Scientist: The starting design is a nanobody against a pseudouridine synthase RsuA/RluA-like domain-containing protein from Phycisphaerae.

The target sequence is: MTTPVANAAVAVEVAYEDPHYLVLNKAGGRVVQPGRGHQDDALLNGLMASPFGPELRKLGARRDFGVIHRLDRDTSGALLVARTVPGYDGLRSAFTERRVEKDYLVLVDPAPSSPSGRVDLPLREVERAGVRLAVPDPAGQPAHTAWRQVAAGPKHAMLACRISTGRLHQIRVHLTEGVGVQIMGDRIYRVDEPPDTSSKAMRLAGPMHLHAWRLGFPHPVTDRPEQHRIEPPPSFLSAMGECGLQPVGAQ

The nanobody sequence is: EVQVVESGGGLVQPGGSLRLSCAASGFTFDFDFDTMAWYRQAPGNQHERVAIIFSNGYAHYPDSVKGRFTISRDNAKNTGYLQMNSLKSEDTAVYYCARSEFNWWTLWDYEYWGQGTQVTVSS

This is the structural model for those sequences.
Amino acid sequence: MTTPVANAAVAVEVAYEDPHYLVLNKAGGRVVQPGRGHQDDALLNGLMASPFGPELRKLGARRDFGVIHRLDRDTSGALLVARTVPGYDGLRSAFTERRVEKDYLVLVDPAPSSPSGRVDLPLREVERAGVRLAVPDPAGQPAHTAWRQVAAGPKHAMLACRISTGRLHQIRVHLTEGVGVQIMGDRIYRVDEPPDTSSKAMRLAGPMHLHAWRLGFPHPVTDRPEQHRIEPPPSFLSAMGECGLQPVGAQ
Amino acid sequence: EVQVVESGGGLVQPGGSLRLSCAASGFTFDFDFDTMAWYRQAPGNQHERVAIIFSNGYAHYPDSVKGRFTISRDNAKNTGYLQMNSLKSEDTAVYYCARSEFNWWTLWDYEYWGQGTQVTVSS
């Protein structure tokens, strides 16, 4: 990977600064790294223009310029970026050894019939019509999503999801294929239909109501438990109100 | 009634061992989402967390007990444990099991505490 171009026009919201890492609040609609169709408008391009850019350049391509993990373009919320070699190496180890807790909030249609569950469908990455997708495949990579209804309305629900694996589009596929519900605003993965790979679906913007809400991990140097929370964006909160959600399972 | 119940405390000589248990009563732990911790309180002191185990099995200990205490849980038995080895007089305290459940609607954590079990380390 070549050094990403600095682009000060890309907004970067830093929610927390540690000497060894940052927690960013990624907006929906922003890709994390440069790639096809996003050569200079990724979150990393904005970071390269920030005061942290020199630190990320020192980490270099060998350490992904500090990028520890990714969120889907339309997923909002908490994203970790390393600032130092000990930060990168410690956080990568925690992710690889599954010592990271990743919690999401998601709005779905319809409300699931069960109050909670797990989806353990293995996933395989495929490419269809130039679009990277994930599909269930017994020979695929292990993937695990635990979920619980936390609020429900007449037609919709809010789920909490906890993942121990981070496969491409994991929550999106597990909810459609394993639970039979669709994330509100997901234009690709649909219940009982193949993923939509049309050019229209790929170009449409708009909120997908999947939010990386909370990260828990051991500090990369001190090993102390760290936990960081990012409030859902205004569009997510508005959609909650419009769905008429009421809390469930509080006792 | 929904509660957590500690057991396994008692009187032990310095250097001895005890295993504390934390059992669910009236409910099943949701180990996919619940965090479990052990706290202790000696007379005149604040509560000190001596072990925490997260849903992914990761455990953390403060320096005062690291290497001597081990938190674990048995999902099939719906029970958490604290193994305490090489006990010292300064480990004398009431030990509490706490379960942390996140309320996703209010975005606040609830903690459920037991009544505690006394551990006394004395010759």

Numbering each chain sequentially, with no antibody scheme, how does the binder sit?

Colleague: Mostly against the target's strands. In CDR1, D30 and D32 form salt bridges with target R148 and R118, while F33 lies against target A146–R148, A160 and R162. CDR2 reaches target R99, E101 and P225. In CDR3, W104 and W105 cover a hydrophobic patch including target V150, M158 and M240. All structures and binding effects here are computed estimates, untested by experiment.

Scientist: What does F31P/E101T/W104Y do?

Colleague: It is predicted to be beneficial and becomes the incumbent. Binder position 31 has no lasting contact either way, and 101 only grazes the target. W104 lies against target L105, V150, A160 and W213, whereas the smaller tyrosine shifts to A151, M158, M240 and P247. Binder W108 also gains target R229. This CDR3 repacking may help, but no single mutation can be credited.

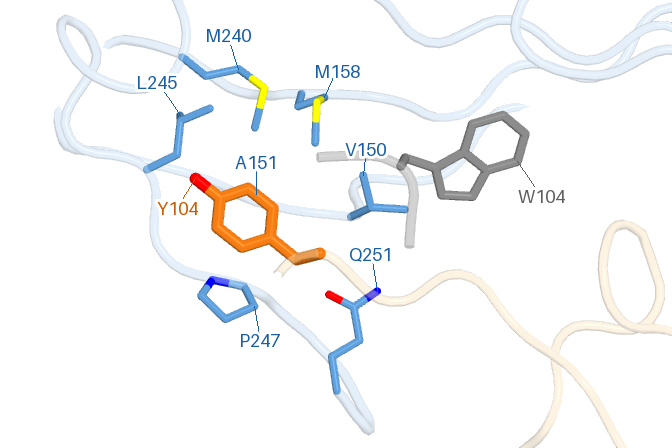
W104Y near target A151, M158, M240 and P247, with the old binder overlaid on the new pose, the old side chain gray, the new orange and target residues blue. Each close-up shows one of several predicted models, with close polar atoms joined by dashes; only those that persist from model to model count as bonds in the text.

Scientist: And N103R, in CDR3?

Colleague: The modelled interface deteriorates sharply. The asparagine only brushes target Q251, yet with arginine the binder has no reliable placement. A long, charged side chain might disturb the loop, though the contacts do not explain the loss.

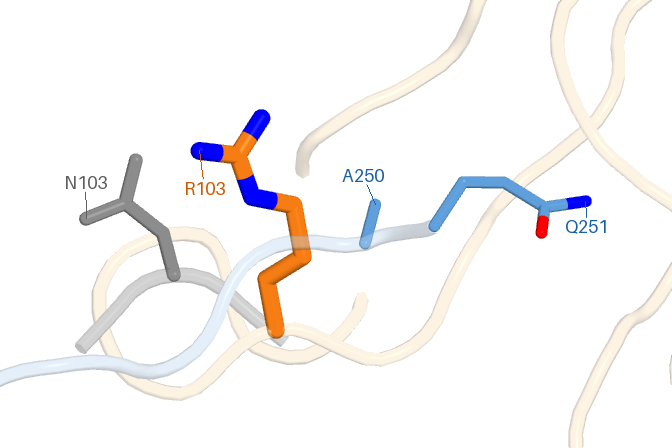
N103R beside target A250 and Q251.

Scientist: How does F33Y/T101I/Y104E fare?

Colleague: It is predicted to be strongly deleterious, leaving no dependable pose. Glutamate would put a charge where Y104 meets nonpolar target M158 and M240, and a hydroxyl on binder F33 might crowd its site around target A146 and A160. Neither possibility can be separated from T101I.

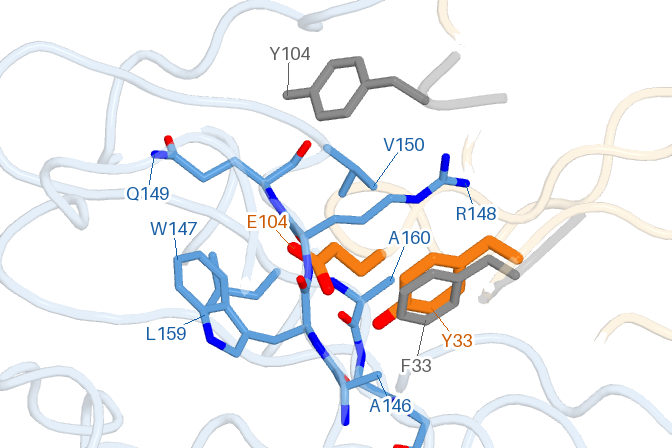
F33Y and Y104E overlaid on the earlier design's pose, near target A146, V150, A160 and R162.

Scientist: What about H60G, in CDR2?

Colleague: That is predicted to be neutral, so the incumbent stays. Histidine rests on target R224 and P225, while glycine hardly reaches P225. Binder I52 and Y58 now pack against that proline, perhaps compensating for the missing ring.

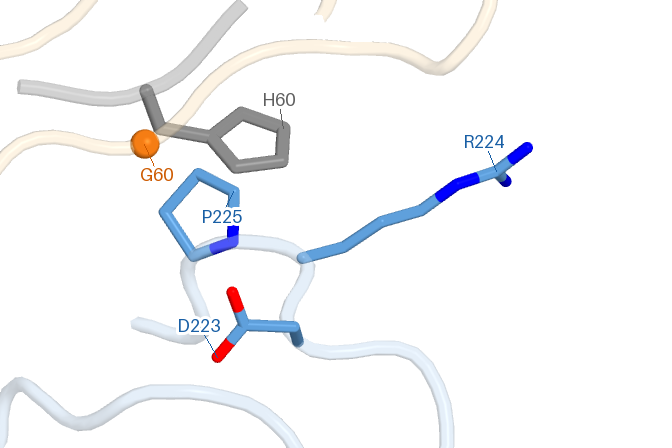
H60G beside target D223, R224 and P225.

Scientist: What happens with S55E/Y104P?

Colleague: This candidate is predicted to destabilize the complex greatly, and its placement becomes uncertain. S55 in CDR2 hydrogen-bonds to target E101 and R162, so glutamate could be repelled by E101. Proline removes the ring at binder 104 from the hydrophobic patch and constrains the backbone. Either could be responsible.

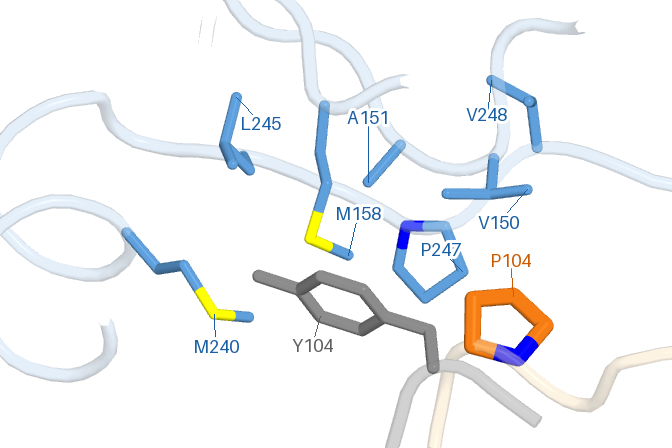
Y104P near target A151, M158, M240 and P247.

Scientist: And H60L?

Colleague: It is predicted to be highly deleterious. Histidine's packing on target R224 and P225 gives way to no convincing pose. Since glycine is tolerated, losing histidine is unlikely to be the cause. Branched, nonpolar leucine may instead fit this partly charged surface poorly.

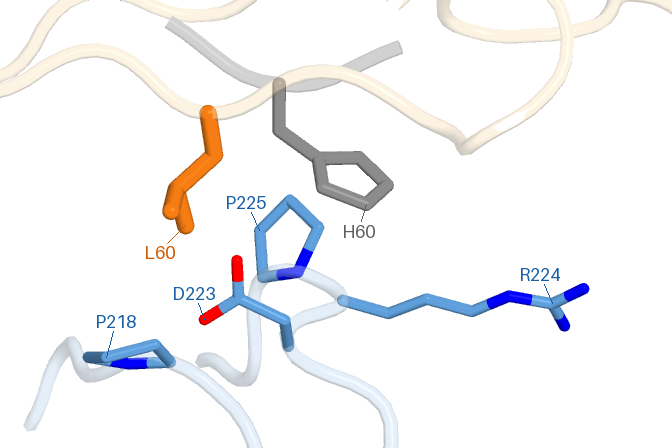
H60L near target P218, D223, R224 and P225.

Scientist: What does S55D do alone?

Colleague: The modelled interface deteriorates severely, with no settled pose. Serine's hydroxyl can donate a hydrogen bond to target E101 and accept one from R162. Aspartate cannot donate, and it brings negative charge toward E101. That repulsion would fit both acidic substitutions here.

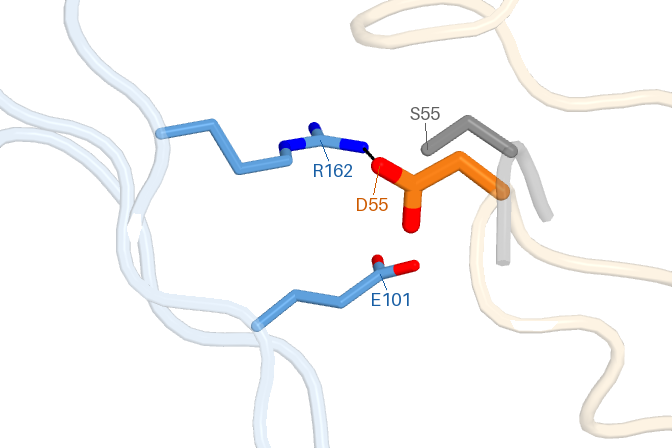
S55D with target E101 and R162.

Scientist: How about its neighbour, F54W?

Colleague: The modelled interface improves greatly, making this the incumbent. Phenylalanine touches target E101 and P225, and tryptophan keeps both while reaching G216 and F217. Its larger ring probably covers this strand surface more completely. Binder N56 gains a hydrogen bond to the target's V100 backbone and binder Y58 gains P225, although S55 loses its bond to target E101.

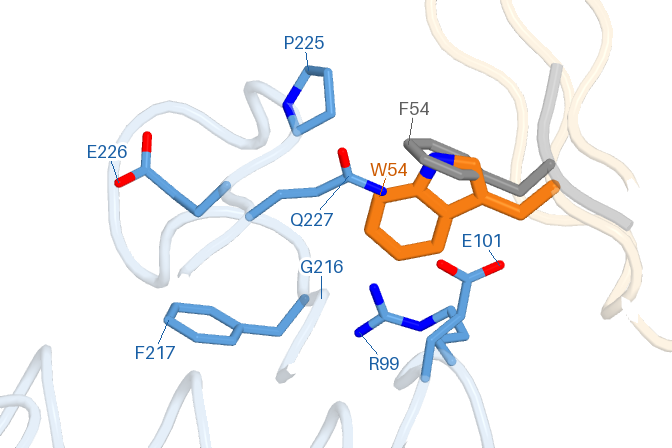
F54W among target E101, G216, F217 and P225.

Scientist: What follows from F102H, in CDR3?

Colleague: It is predicted to destabilize the complex. In the incumbent, F102 sits against target L105, V150, M158 and W213, whereas histidine meets W213 and R214. Binder Y104 leaves target A151 and M158 for L105 and A160, and hydrogen-bonds to D103. That rearrangement seemingly fails to repay the exchange of a hydrophobic ring for a smaller, polar one.

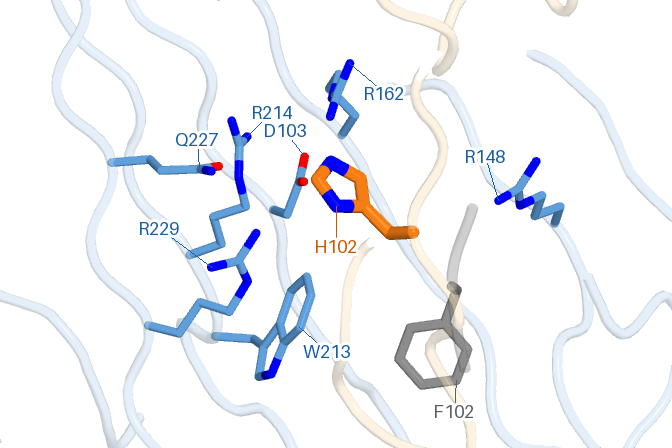
F102H near target D103, W213 and R214.

Scientist: And D30Y, in CDR1?

Colleague: The modelled interface is about as good as before, and the mutation is not kept. The salt bridge to target R148 becomes packing against S116 and R148, plausibly an even trade. Binder F33 gains a backbone hydrogen bond to target R162, while binder L107 loses one to target R229.

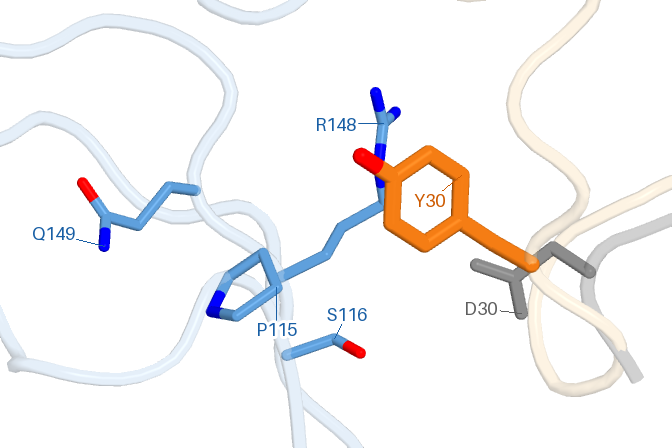
D30Y beside target S116 and R148.

Scientist: What about Y58F, in CDR2?

Colleague: It is predicted to be neutral, so tyrosine stays. Both rings lie against target P218 and P225. The hydroxyl's hydrogen bond to the target's D223 backbone disappears at little apparent cost, suggesting that the ring matters more.

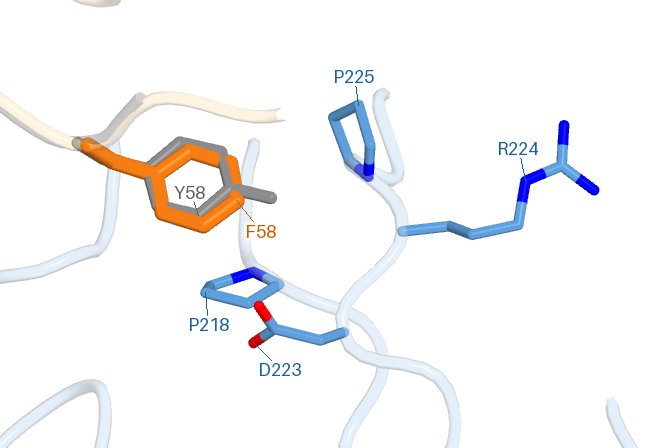
Y58F near target P218, D223 and P225.

Scientist: How does W54F/T101H compare?

Colleague: It is predicted to destabilize the complex substantially, leaving no trustworthy pose. Phenylalanine presumably gives up tryptophan's reach to target G216 and F217. Histidine also adds bulk where binder T101 only skims target R148, A250 and Q251, so it may share the blame.

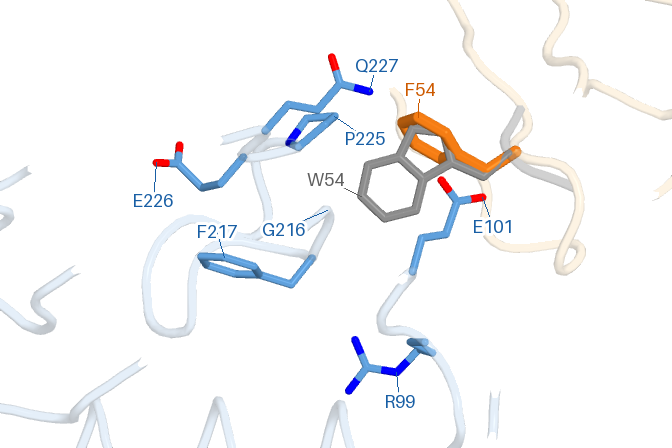
W54F with target E101, G216, F217 and P225.

Scientist: And N56W/Y104F/W108E?

Colleague: The modelled interface deteriorates drastically, and the binder cannot be placed with confidence. In the incumbent, N56 bonds to the target's V100 backbone, Y104 occupies the hydrophobic patch, and W108 lies against target W213, R214 and R229. Glutamate might suit those arginines but sacrifices a broad ring. Bulk at binder 56 or the missing hydroxyl at 104 could also contribute.

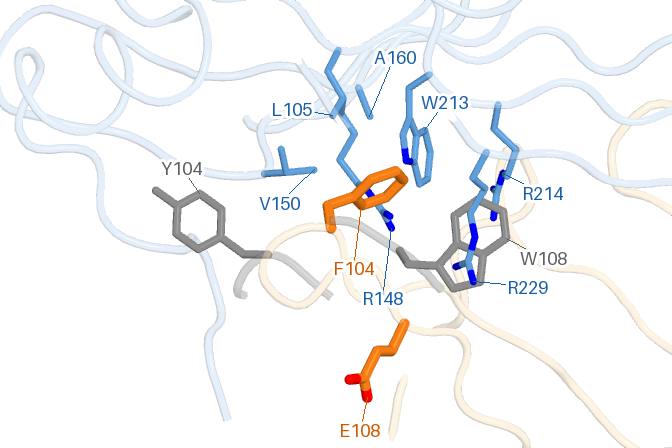
Y104F and W108E near target L105, V150, W213, R214 and R229.

Scientist: What does F102W/D109E do?

Colleague: It is predicted to stabilize the complex and becomes the incumbent. W102 packs against target W213, R214 and R229, leaving phenylalanine's site by L105, V150 and M158. Binder Y104 gains target L105 and a hydrogen bond to D103. D109's salt bridge to target R214 is lost, with E109 merely grazing Q227, and binder S55 loses its bond to target R162. Histidine at 102 causes a similar shift yet ranks lower, so tryptophan's broad face may suit the arginines better, though its effect is not isolated from D109E.

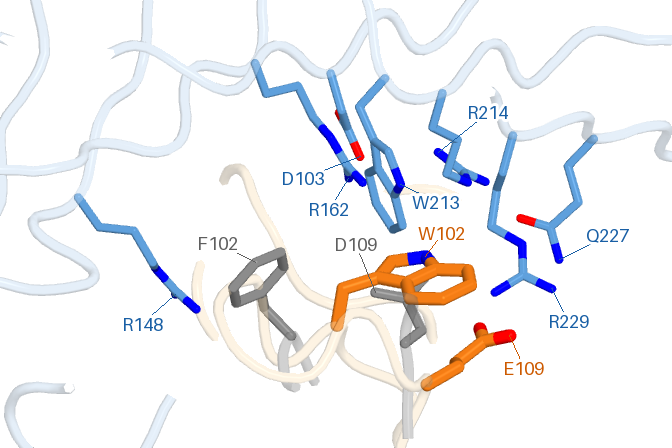
F102W and D109E near target W213, R214, Q227 and R229.

Scientist: What about W54M?

Colleague: That is predicted to be strongly deleterious. Methionine keeps target E101 but loses G216, F217 and P225. Binder N56 loses target R99 and V100, and binder Y58 loses P225, even as S55 regains bonds to target E101. A flexible chain apparently cannot replace the flat ring supporting CDR2.

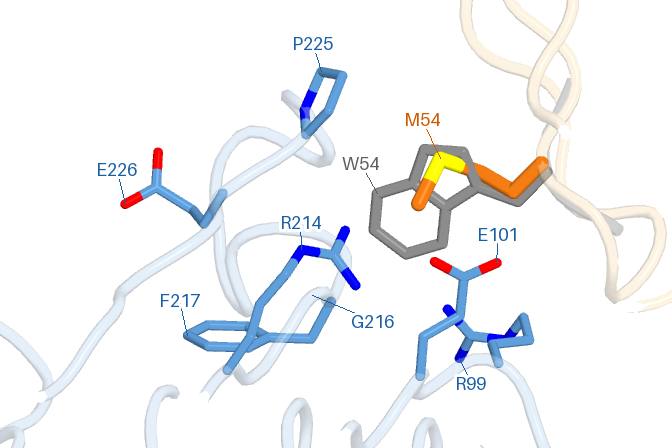
W54M among target E101, G216, F217 and P225.

Scientist: And F33W/W105I?

Colleague: The modelled interface deteriorates. W33 keeps phenylalanine's contacts and adds target A160 and C161. However, W105 spans target V150, A151, M158, M240, L245 and P247, and isoleucine retains only P247. Lost hydrophobic coverage is the likelier cause, although neither mutation appears alone.

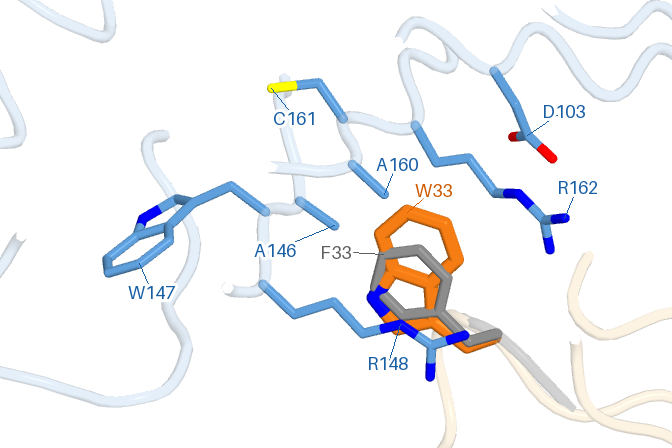
F33W near target A146, W147, R148, A160, C161 and R162.

Scientist: Which candidate ranks highest overall?

Colleague: The one carrying F31P/F54W/E101T/F102W/W104Y/D109E. Its modelled interface is confident and greatly improved over the start.

Its sequence is: EVQVVESGGGLVQPGGSLRLSCAASGFTFDPDFDTMAWYRQAPGNQHERVAIIWSNGYAHYPDSVKGRFTISRDNAKNTGYLQMNSLKSEDTAVYYCARSTWNYWTLWEYEYWGQGTQVTVSS

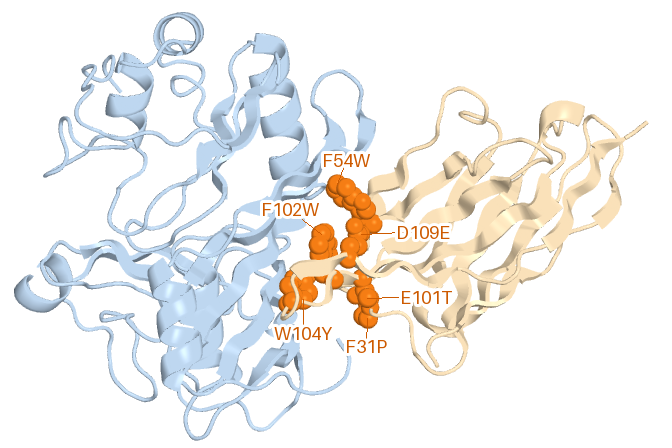
The whole final complex, with the target pale blue, the binder pale orange and side chains differing from the start as orange spheres.

Scientist: What does this target want from a binder?

Colleague: The predictions favor broad aromatic side chains across its strands. The clearest case is binder W54, reaching target G216, F217 and P225. In CDR3 they favor W105 on the patch around target M158 and M240, W102 against target W213 and nearby arginines, and Y104 combining packing with hydrogen bonds to target D103 and R162, though that evidence comes from combined mutations. In CDR1, F33 supplies packing while D30 and D32 pair with target arginines.

Some polar contacts look negotiable, since the binder tolerates tyrosine at 30 and phenylalanine at 58. The predictions disfavor an acid at binder 55, leucine at 60, histidine at 102, arginine at 103, and smaller replacements for tryptophan at 54 and probably 105.